Mutating a minibinder against the N-terminal domain of DsbD

The target is the thiol:disulfide interchange protein DsbD N-terminal domain-containing protein from Flavobacteriaceae, possibly just one domain of it: MSFYNIIWCLLFSLLCCQQKQFVRLVDDDIKINKQDEVISITIPFEILEGYHIQALSETLDNLIPTEITFDPPYGSHVIKYEFVNVHYDTVILNKITHRVLSKEFDVIVTLKYDRDVEHKNLKLEGNLYYQTCNDRQCFFPRMYSFGVTF

The starting binder is a 73-residue minibinder: QELADFFTPDYLRDQYDSPSENAFYIPGKPFTAEELRRLIRAIEELKREDKENAGDFEFWQRHLERRLRKLEQ

This is the structural model for those sequences.
């Protein structure tokens, strides 16, 4: 790699280091509960301090509610999921009161395996879709892709 | 200067890179069907141009299309 290519790669890396996500999966707090062919995964998320995301239901304004989807491994399917340990908060934007999520929340997803299929190093993939605001403004909607090995 | 001028690809691209935009989050004022169509068209162009963020734009587009369908019922 030439000297010019090294400089170009460094400049490109700096341009790609903008704020992308306002939530993160807390890897150390993932809980996995296996009973027979049923697996319950608790997926903890943190919301960046000073920010809030839209609640789970549509509001009267143009803000977009939080959604989540899963892509389960072959030989399994999602039975159900739910948001738990949700911290509701209230913010005022442009004189309008909004119910938002702040700090953290968990998602518990329940999977079921086919009895005759065994898999090692399985991975549950998913996408959290959300829209963030701080106390003064809102940001473009985001898709946060994540994976949980179980 | 029409409100629809804020729903152009160039304006949205500039505001996406600098997240201090006000046009998208006007609380308490629902978009009209014409405004939704213009916004959806601009998002479709951004989605084609910016593959890295296509998931964000697809999520936004899906929501706006849902709202447009409700208005046209």
């Amino acid at each position: 790699m030439s000297f010019y290519n090294i400089i170009w790669c460094l400049l490109f890396s700096l341009l790609c280091c903008q704020q992308k996500q306002f939530v993160r999966l807390v890897d150390d707090d993932i809980k996995i509960n296996k009973q027979d062919e049923v697996i319950s995964i608790t997926i903890p998320f943190e919301i960046l301090e000073g920010y809030h995301i839209q609640a789970l239901s549509e509001t009267l304004d143009n803000l977009i509610p939080t959604e989540i989807t899963f892509d389960p491994p072959y030989g399994s399917h999602v039975i159900k999921y739910e948001f738990v340990n949700v911290h509701y908060d209230t913010v005022i934007l442009n004189k309008i009161t909004h119910r938002v999520l702040s700090k953290e929340f968990d998602v518990i997803v329940t999977l079921k395996y086919d009895r005759d299929v065994e898999h090692k190093n399985l991975k549950l993939e998913g996408n959290l879709y959300y829209q963030t605001c701080n106390d003064r403004q809102c940001f473009f909607p985001r898709m946060y892709s994540f994976g949980v090995t179980f | 200067q029409e409100l629809a001028d804020f729903f152009t690809p160039d304006y949205l691209r500039d505001q996406y890179d600098s997240p201090s935009e006000n046009a998208f989050y006007i609380p308490g004022k629902p978009f009209t069907a014409e405004e939704l169509r213009r916004l959806i068209r601009a998002i479709e162009e951004l989605k084609r141009e910016d593959k890295e963020n296509a998931g964000d734009f697809e999520f936004w587009q899906r929501h706006l299309e849902r709202r447009l369908r409700k208005l046209e019922q």

The site on the target includes a loop bearing Gln137, Cys138, Phe139, Phe140 and Pro141, followed by Arg142 and Met143 on a strand. Ile64, Tyr129 and Tyr130 add nonpolar surface, while Lys20 and Glu67 supply charges. The binder meets it with helix 2, a long loop and helix 4.

All structures and binding outcomes here come from prediction, and none is measured. Each mutant is made from, and compared with, the incumbent, the best design so far.

What consequence does mutating aspartate 56 to glutamate have for binding?

Result: Predicted binding becomes weaker, and the incumbent stays. On helix 4, Asp56 forms a salt bridge with target Lys20, lies against Pro141 and Arg142, and hydrogen bonds to the backbone of Met143. Glu56 keeps Arg142 and the hydrogen bond but loses Lys20 and Pro141. The longer side chain may fit poorly so near the target backbone.

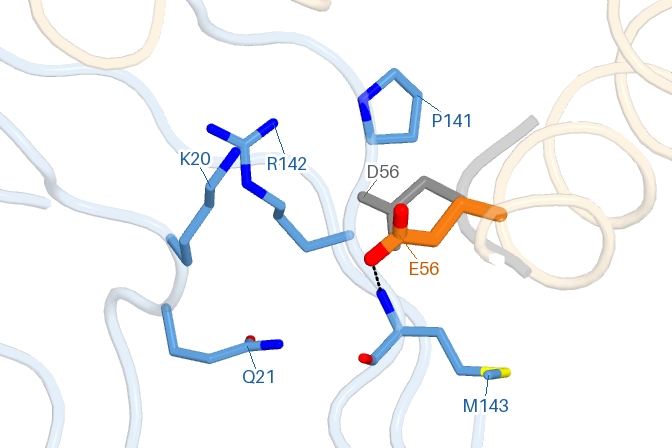
Aspartate 56 to glutamate beside Lys20, Pro141, Arg142 and Met143, with the old side chain gray, the new one orange and target residues blue. These views use one predicted model apiece and draw its polar contacts as dashes; the discussion ignores those that don't recur across predictions.

True or false: proline 19 to arginine, with lysine 29 to glutamine, makes a weaker binder?

Result: False; predicted binding barely shifts, and neither mutation is kept. Both sit in the binder's loop. Pro19 rests on target Phe139, whereas Arg19 touches Cys17. Position 29 keeps its hydrogen bond to target Asn62, which uses the binder's backbone and so needs no particular side chain.

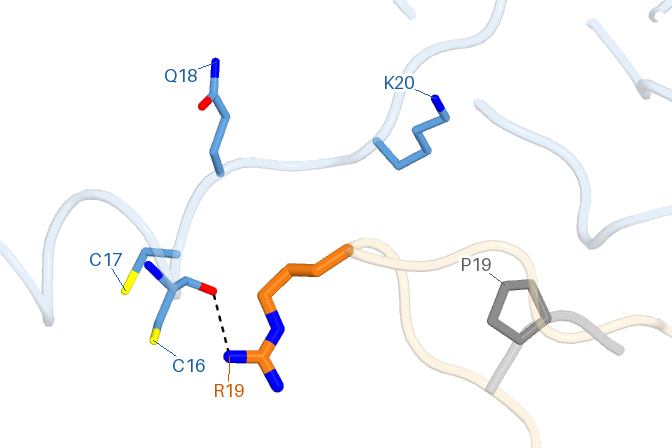
Proline 19 to arginine near target Cys17, Gln18 and Lys20, with the old binder laid onto the new pose.

How would you summarise the effect of phenylalanine 59 to tyrosine plus arginine 67 to histidine?

Result: Greatly reduced binding is predicted, and the pair is dropped. In the incumbent's helix 4, Phe59 nestles among target Ile64, Glu67, Tyr129, Tyr130 and Pro141, and Arg67 hydrogen bonds to the backbone of Asp61. The mutant cannot be placed reliably, so its contacts are unknown. An added hydroxyl may suit that largely nonpolar pocket poorly, but either mutation could be responsible.

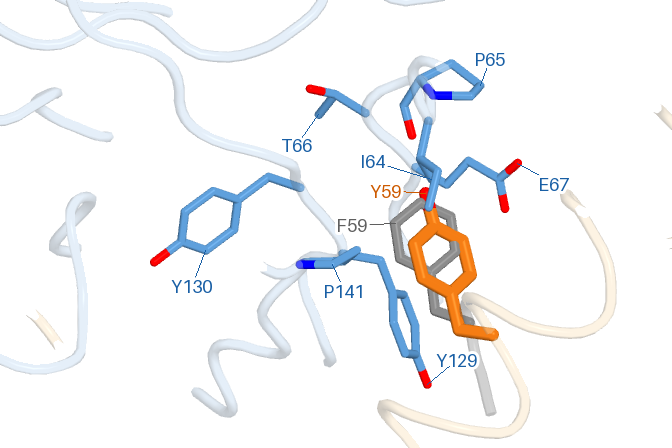
Phenylalanine 59 to tyrosine among target Ile64, Glu67, Tyr129, Tyr130 and Pro141.

Does the phenylalanine 59 to glutamate mutant lose affinity?

Result: Yes, predicted affinity falls sharply, and the incumbent stands. Again there is no trustworthy model of the complex, but this time position 59 alone is the cause. Glutamate removes the aromatic ring and would put a negative charge in a mostly hydrophobic pocket beside target Glu67, both plausible penalties.

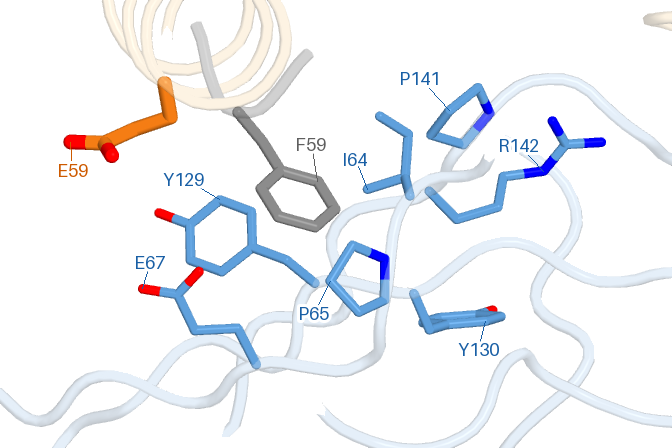
Phenylalanine 59 to glutamate near target Ile64, Glu67, Tyr129, Tyr130 and Pro141.

What does proline 19 to threonine do to the strength of the complex?

Result: It is predicted to weaken it, so proline stays. The loop residue trades target Phe139 for Cys17 and Gln18, while binder Arg67 gains a hydrogen bond to Asn62. The mutant carrying Arg19 also left Phe139, with no net cost, so that lost contact is not a full explanation.

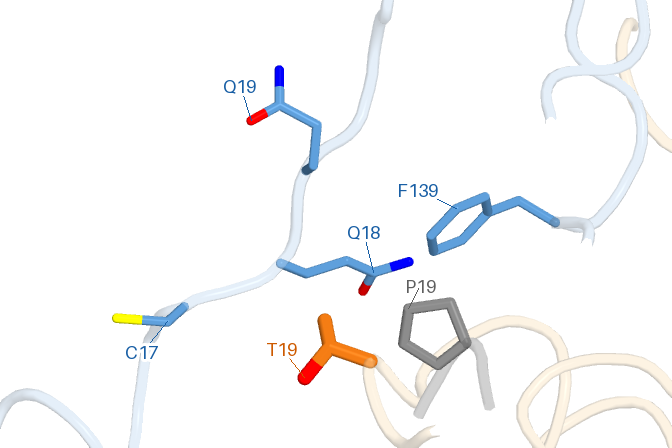
Proline 19 to threonine with target Cys17, Gln18, Gln19 and Phe139.

Should I expect tryptophan 60 to phenylalanine to boost binding?

Result: Yes, a boost is predicted, and this mutant becomes the incumbent. On helix 4, Phe60 touches target Ile64, Phe140 and Pro141 just as Trp60 does, although binder Asp56 slips away from Pro141. No new contact accounts for the gain. The smaller, wholly nonpolar ring may simply sit more comfortably on this hydrophobic patch.

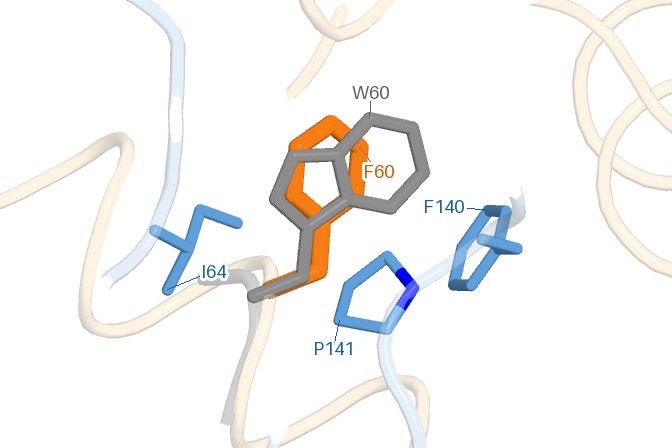
Tryptophan 60 to phenylalanine against target Ile64, Phe140 and Pro141.

What consequence does glutamate 21 to asparagine, with phenylalanine 59 to isoleucine, have for binding?

Result: Predicted binding becomes much weaker, and both are discarded. Loop position 21 only grazes target Gln137 before and after. Ile59 keeps Tyr129 but leaves Ile64, Glu67, Tyr130 and Pro141 for Arg142 and Met143, and binder Arg62 loses its salt bridge with Glu67. Position 59 is the likelier culprit, since a branched aliphatic group cannot fill space as a flat ring does.

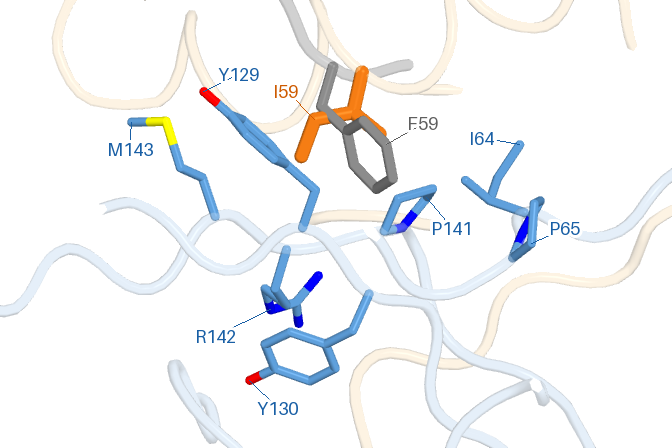
Phenylalanine 59 to isoleucine near target Ile64, Tyr129, Tyr130, Pro141, Arg142 and Met143.

True or false: aspartate 56 to serine makes a weaker binder?

Result: False, it is predicted to bind more strongly and takes over as incumbent. Ser56 keeps the contact with target Arg142 and the hydrogen bond to the Met143 backbone. The salt bridge to Lys20 goes, as does that between binder Arg66 and target Glu67. Since glutamate and serine both give up Lys20, with opposite outcomes, a compact hydrogen-bonding side chain seems to matter more here than charge.

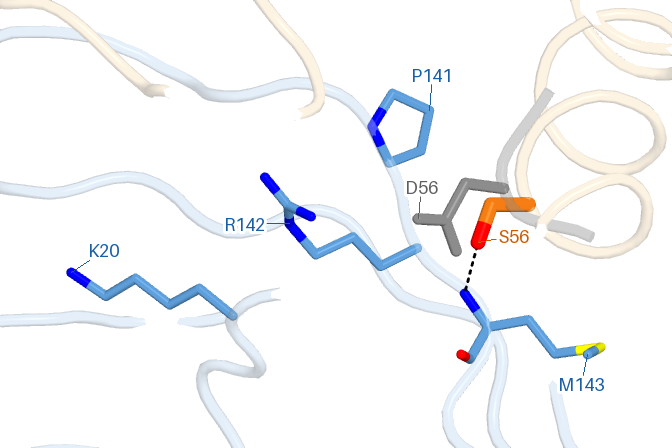
Aspartate 56 to serine beside target Lys20, Pro141, Arg142 and Met143.

How would you summarise the effect of arginine 48 to glutamate?

Result: Predicted binding is essentially unaltered, and the mutation is not adopted. Position 48 lies on helix 3, where neither side chain makes lasting contact with the target. That is probably why even a charge reversal passes unnoticed.

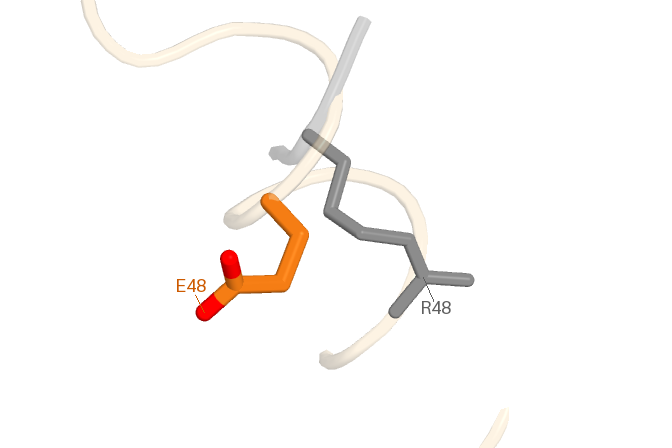
Arginine 48 to glutamate, with no target residue close enough to be drawn.

Does the tyrosine 16 to histidine mutant lose affinity?

Result: Yes, affinity is predicted to drop, so tyrosine remains. From helix 2, Tyr16 lies against target Gln19, Phe140 and Arg142. His16 keeps a backbone hydrogen bond to Arg142, but its packing shrinks to Phe140, and binder Arg67 loses a salt bridge with Asp61. The smaller, more polar ring apparently covers this surface less well.

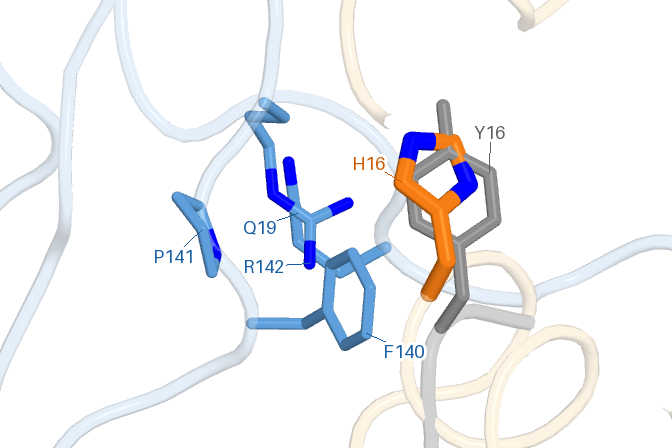
Tyrosine 16 to histidine with target Gln19, Phe140, Pro141 and Arg142.

What do serine 20 to aspartate and phenylalanine 24 to proline together do to the strength of the complex?

Result: They strengthen it in the prediction, and both enter the incumbent. In the loop, Asp20 keeps the backbone hydrogen bond that Ser20 makes to target Gln137. Pro24 gives up the contact of Phe24 with target Phe140, and binder Phe57 leaves it too, but binder Tyr11 and Gln15 now reach that ring. Proline restricts the backbone and may settle the loop favorably, though neither mutation can be credited alone.

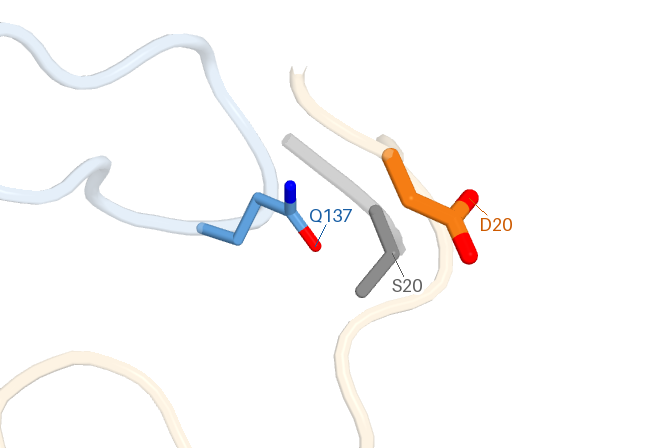
Serine 20 to aspartate next to target Gln137.

Should I expect phenylalanine 59 to arginine, with phenylalanine 60 to isoleucine, to boost binding?

Result: No, expect a steep decline; the incumbent is kept. Arg59 forms a salt bridge with target Glu67 and still touches Tyr129, but loses Ile64, Tyr130 and Pro141. Ile60 holds Phe140 and Pro141 but also loses Ile64. The binder shifts on the target, and its Tyr16 loses hydrogen bonds to Lys20 and Pro141. A new charge pair seems poor compensation for the aromatic packing of helix 4.

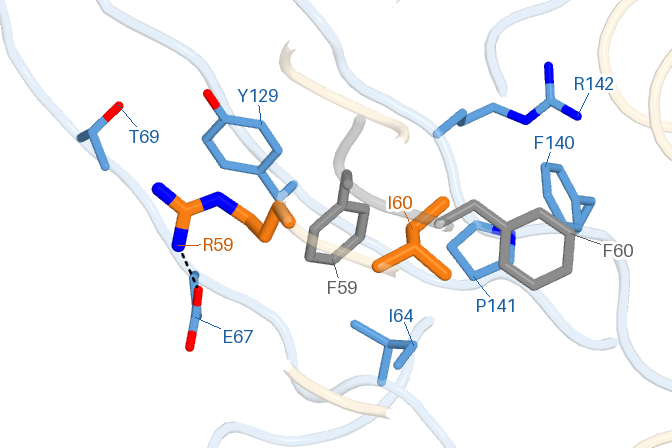
Phenylalanine 59 to arginine and phenylalanine 60 to isoleucine near target Ile64, Glu67, Tyr129, Phe140 and Pro141.

What consequence does proline 9 to leucine have for binding?

Result: Binding is computed to be weaker, and proline is retained. Neither residue at this helix 2 position stays in touch with the target, so the contacts offer no explanation. Proline may help shape the helix that presents Tyr16, but that is conjecture.

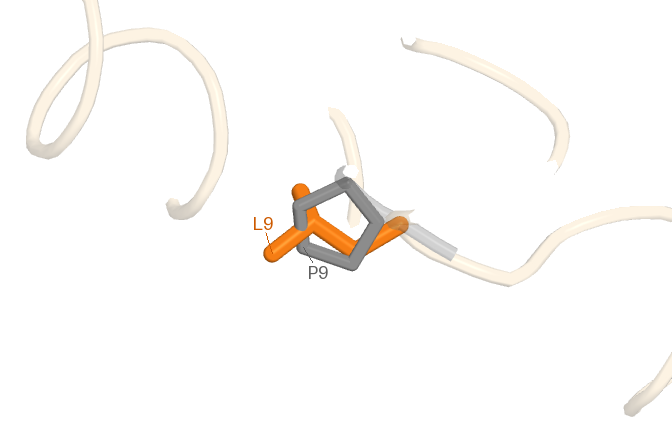
Proline 9 to leucine, with no target residue near enough to be shown.

True or false: leucine 12 to isoleucine, with proline 27 to phenylalanine, makes a weaker binder?

Result: False, predicted binding is stronger, and this is the new incumbent. On helix 2, position 12 touches target Phe140 either way. In the loop, Pro27 lies by target Arg136 and Gln137, whereas Phe27 lies on Cys138, Phe139 and Phe140. Binder Tyr25 also gains Leu93, Asn94 and Gln137. An aromatic ring on this hydrophobic stretch is an appealing explanation, but the mutations are not tested apart.

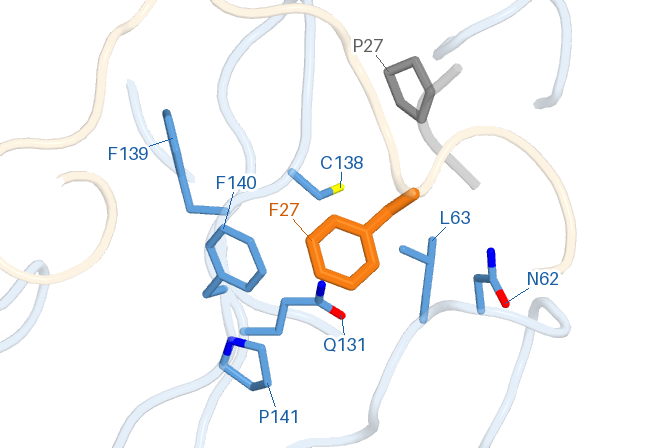
Proline 27 to phenylalanine by target Cys138, Phe139 and Phe140, with the old binder laid onto the new pose.

How would you summarise the effect of glutamate 21 to aspartate plus lysine 29 to leucine?

Result: Predicted binding is about the same, so the incumbent holds. Loop residue Glu21 now hydrogen bonds to target Tyr51 and Asn134 and, through its backbone, to Gln137. The shorter Asp21 keeps Tyr51 and uses its backbone for Asn134. Leu29 makes a backbone hydrogen bond to Asn62, which Lys29 only brushes. Other loop contacts come and go, and the changes appear to balance.

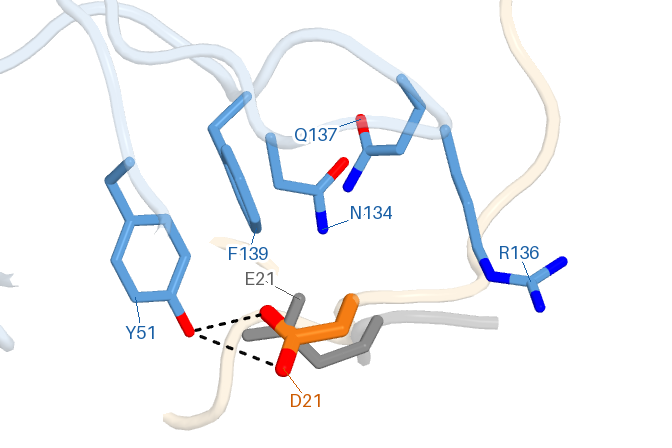
Glutamate 21 to aspartate near target Tyr51, Asn134 and Gln137.

Does the phenylalanine 27 to tyrosine mutant lose affinity?

Result: Yes, a loss is predicted, and phenylalanine stays. Tyr27 keeps target Cys138 but loses Phe139 and Phe140, and binder Tyr25 comes away from Leu93 and Asn94. New polar contacts from binder Arg67 and Lys70 do not make up for it. The added hydroxyl probably keeps the ring from settling against the target's phenylalanines.

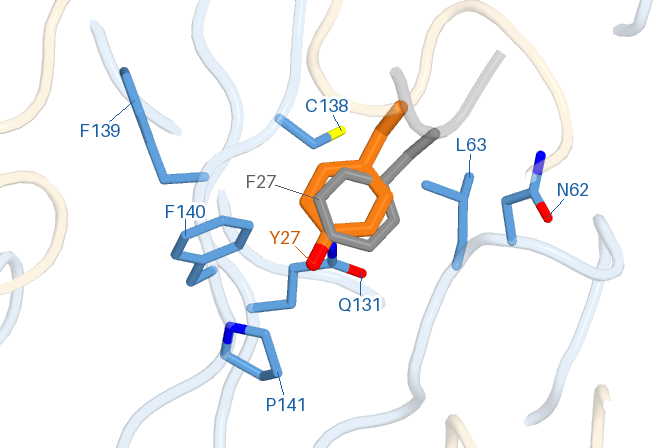
Phenylalanine 27 to tyrosine near target Cys138, Phe139 and Phe140.

The best design overall carries leucine 12 to isoleucine, serine 20 to aspartate, phenylalanine 24 to proline, proline 27 to phenylalanine, aspartate 56 to serine and tryptophan 60 to phenylalanine. It has a confidently modelled interface and far stronger predicted binding than the start.

Its sequence is: QELADFFTPDYIRDQYDSPDENAPYIFGKPFTAEELRRLIRAIEELKREDKENAGSFEFFQRHLERRLRKLEQ

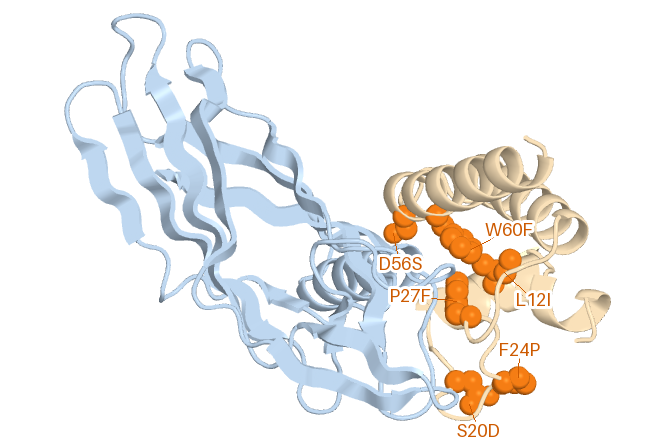
The whole final complex, with the target pale blue, the binder pale orange and the side chains that differ from the start as orange spheres.

What does this target want from a binder?

The predictions favor nonpolar cover for target Phe140 and its neighbors, supplied by binder Ile12, Tyr16, Ile26, Phe27 and Phe60. Phenylalanine is preferred over tyrosine at 27 and over tryptophan at 60, and tyrosine over histidine at 16. Position 59 appears the most demanding: it wants phenylalanine among target Ile64, Tyr129, Tyr130 and Pro141, and every mutant that replaces it fares far worse, though only glutamate is tested alone.

At 56, the predictions favor a small polar side chain that hydrogen bonds to the backbone of target Met143. In the loop they favor Asp20 and Pro24 as a pair, while positions 21 and 29 tolerate some change, as does 48 on helix 3. They argue against lengthening residue 56, putting leucine at 9 or threonine at 19, and trading aromatic packing for a salt bridge.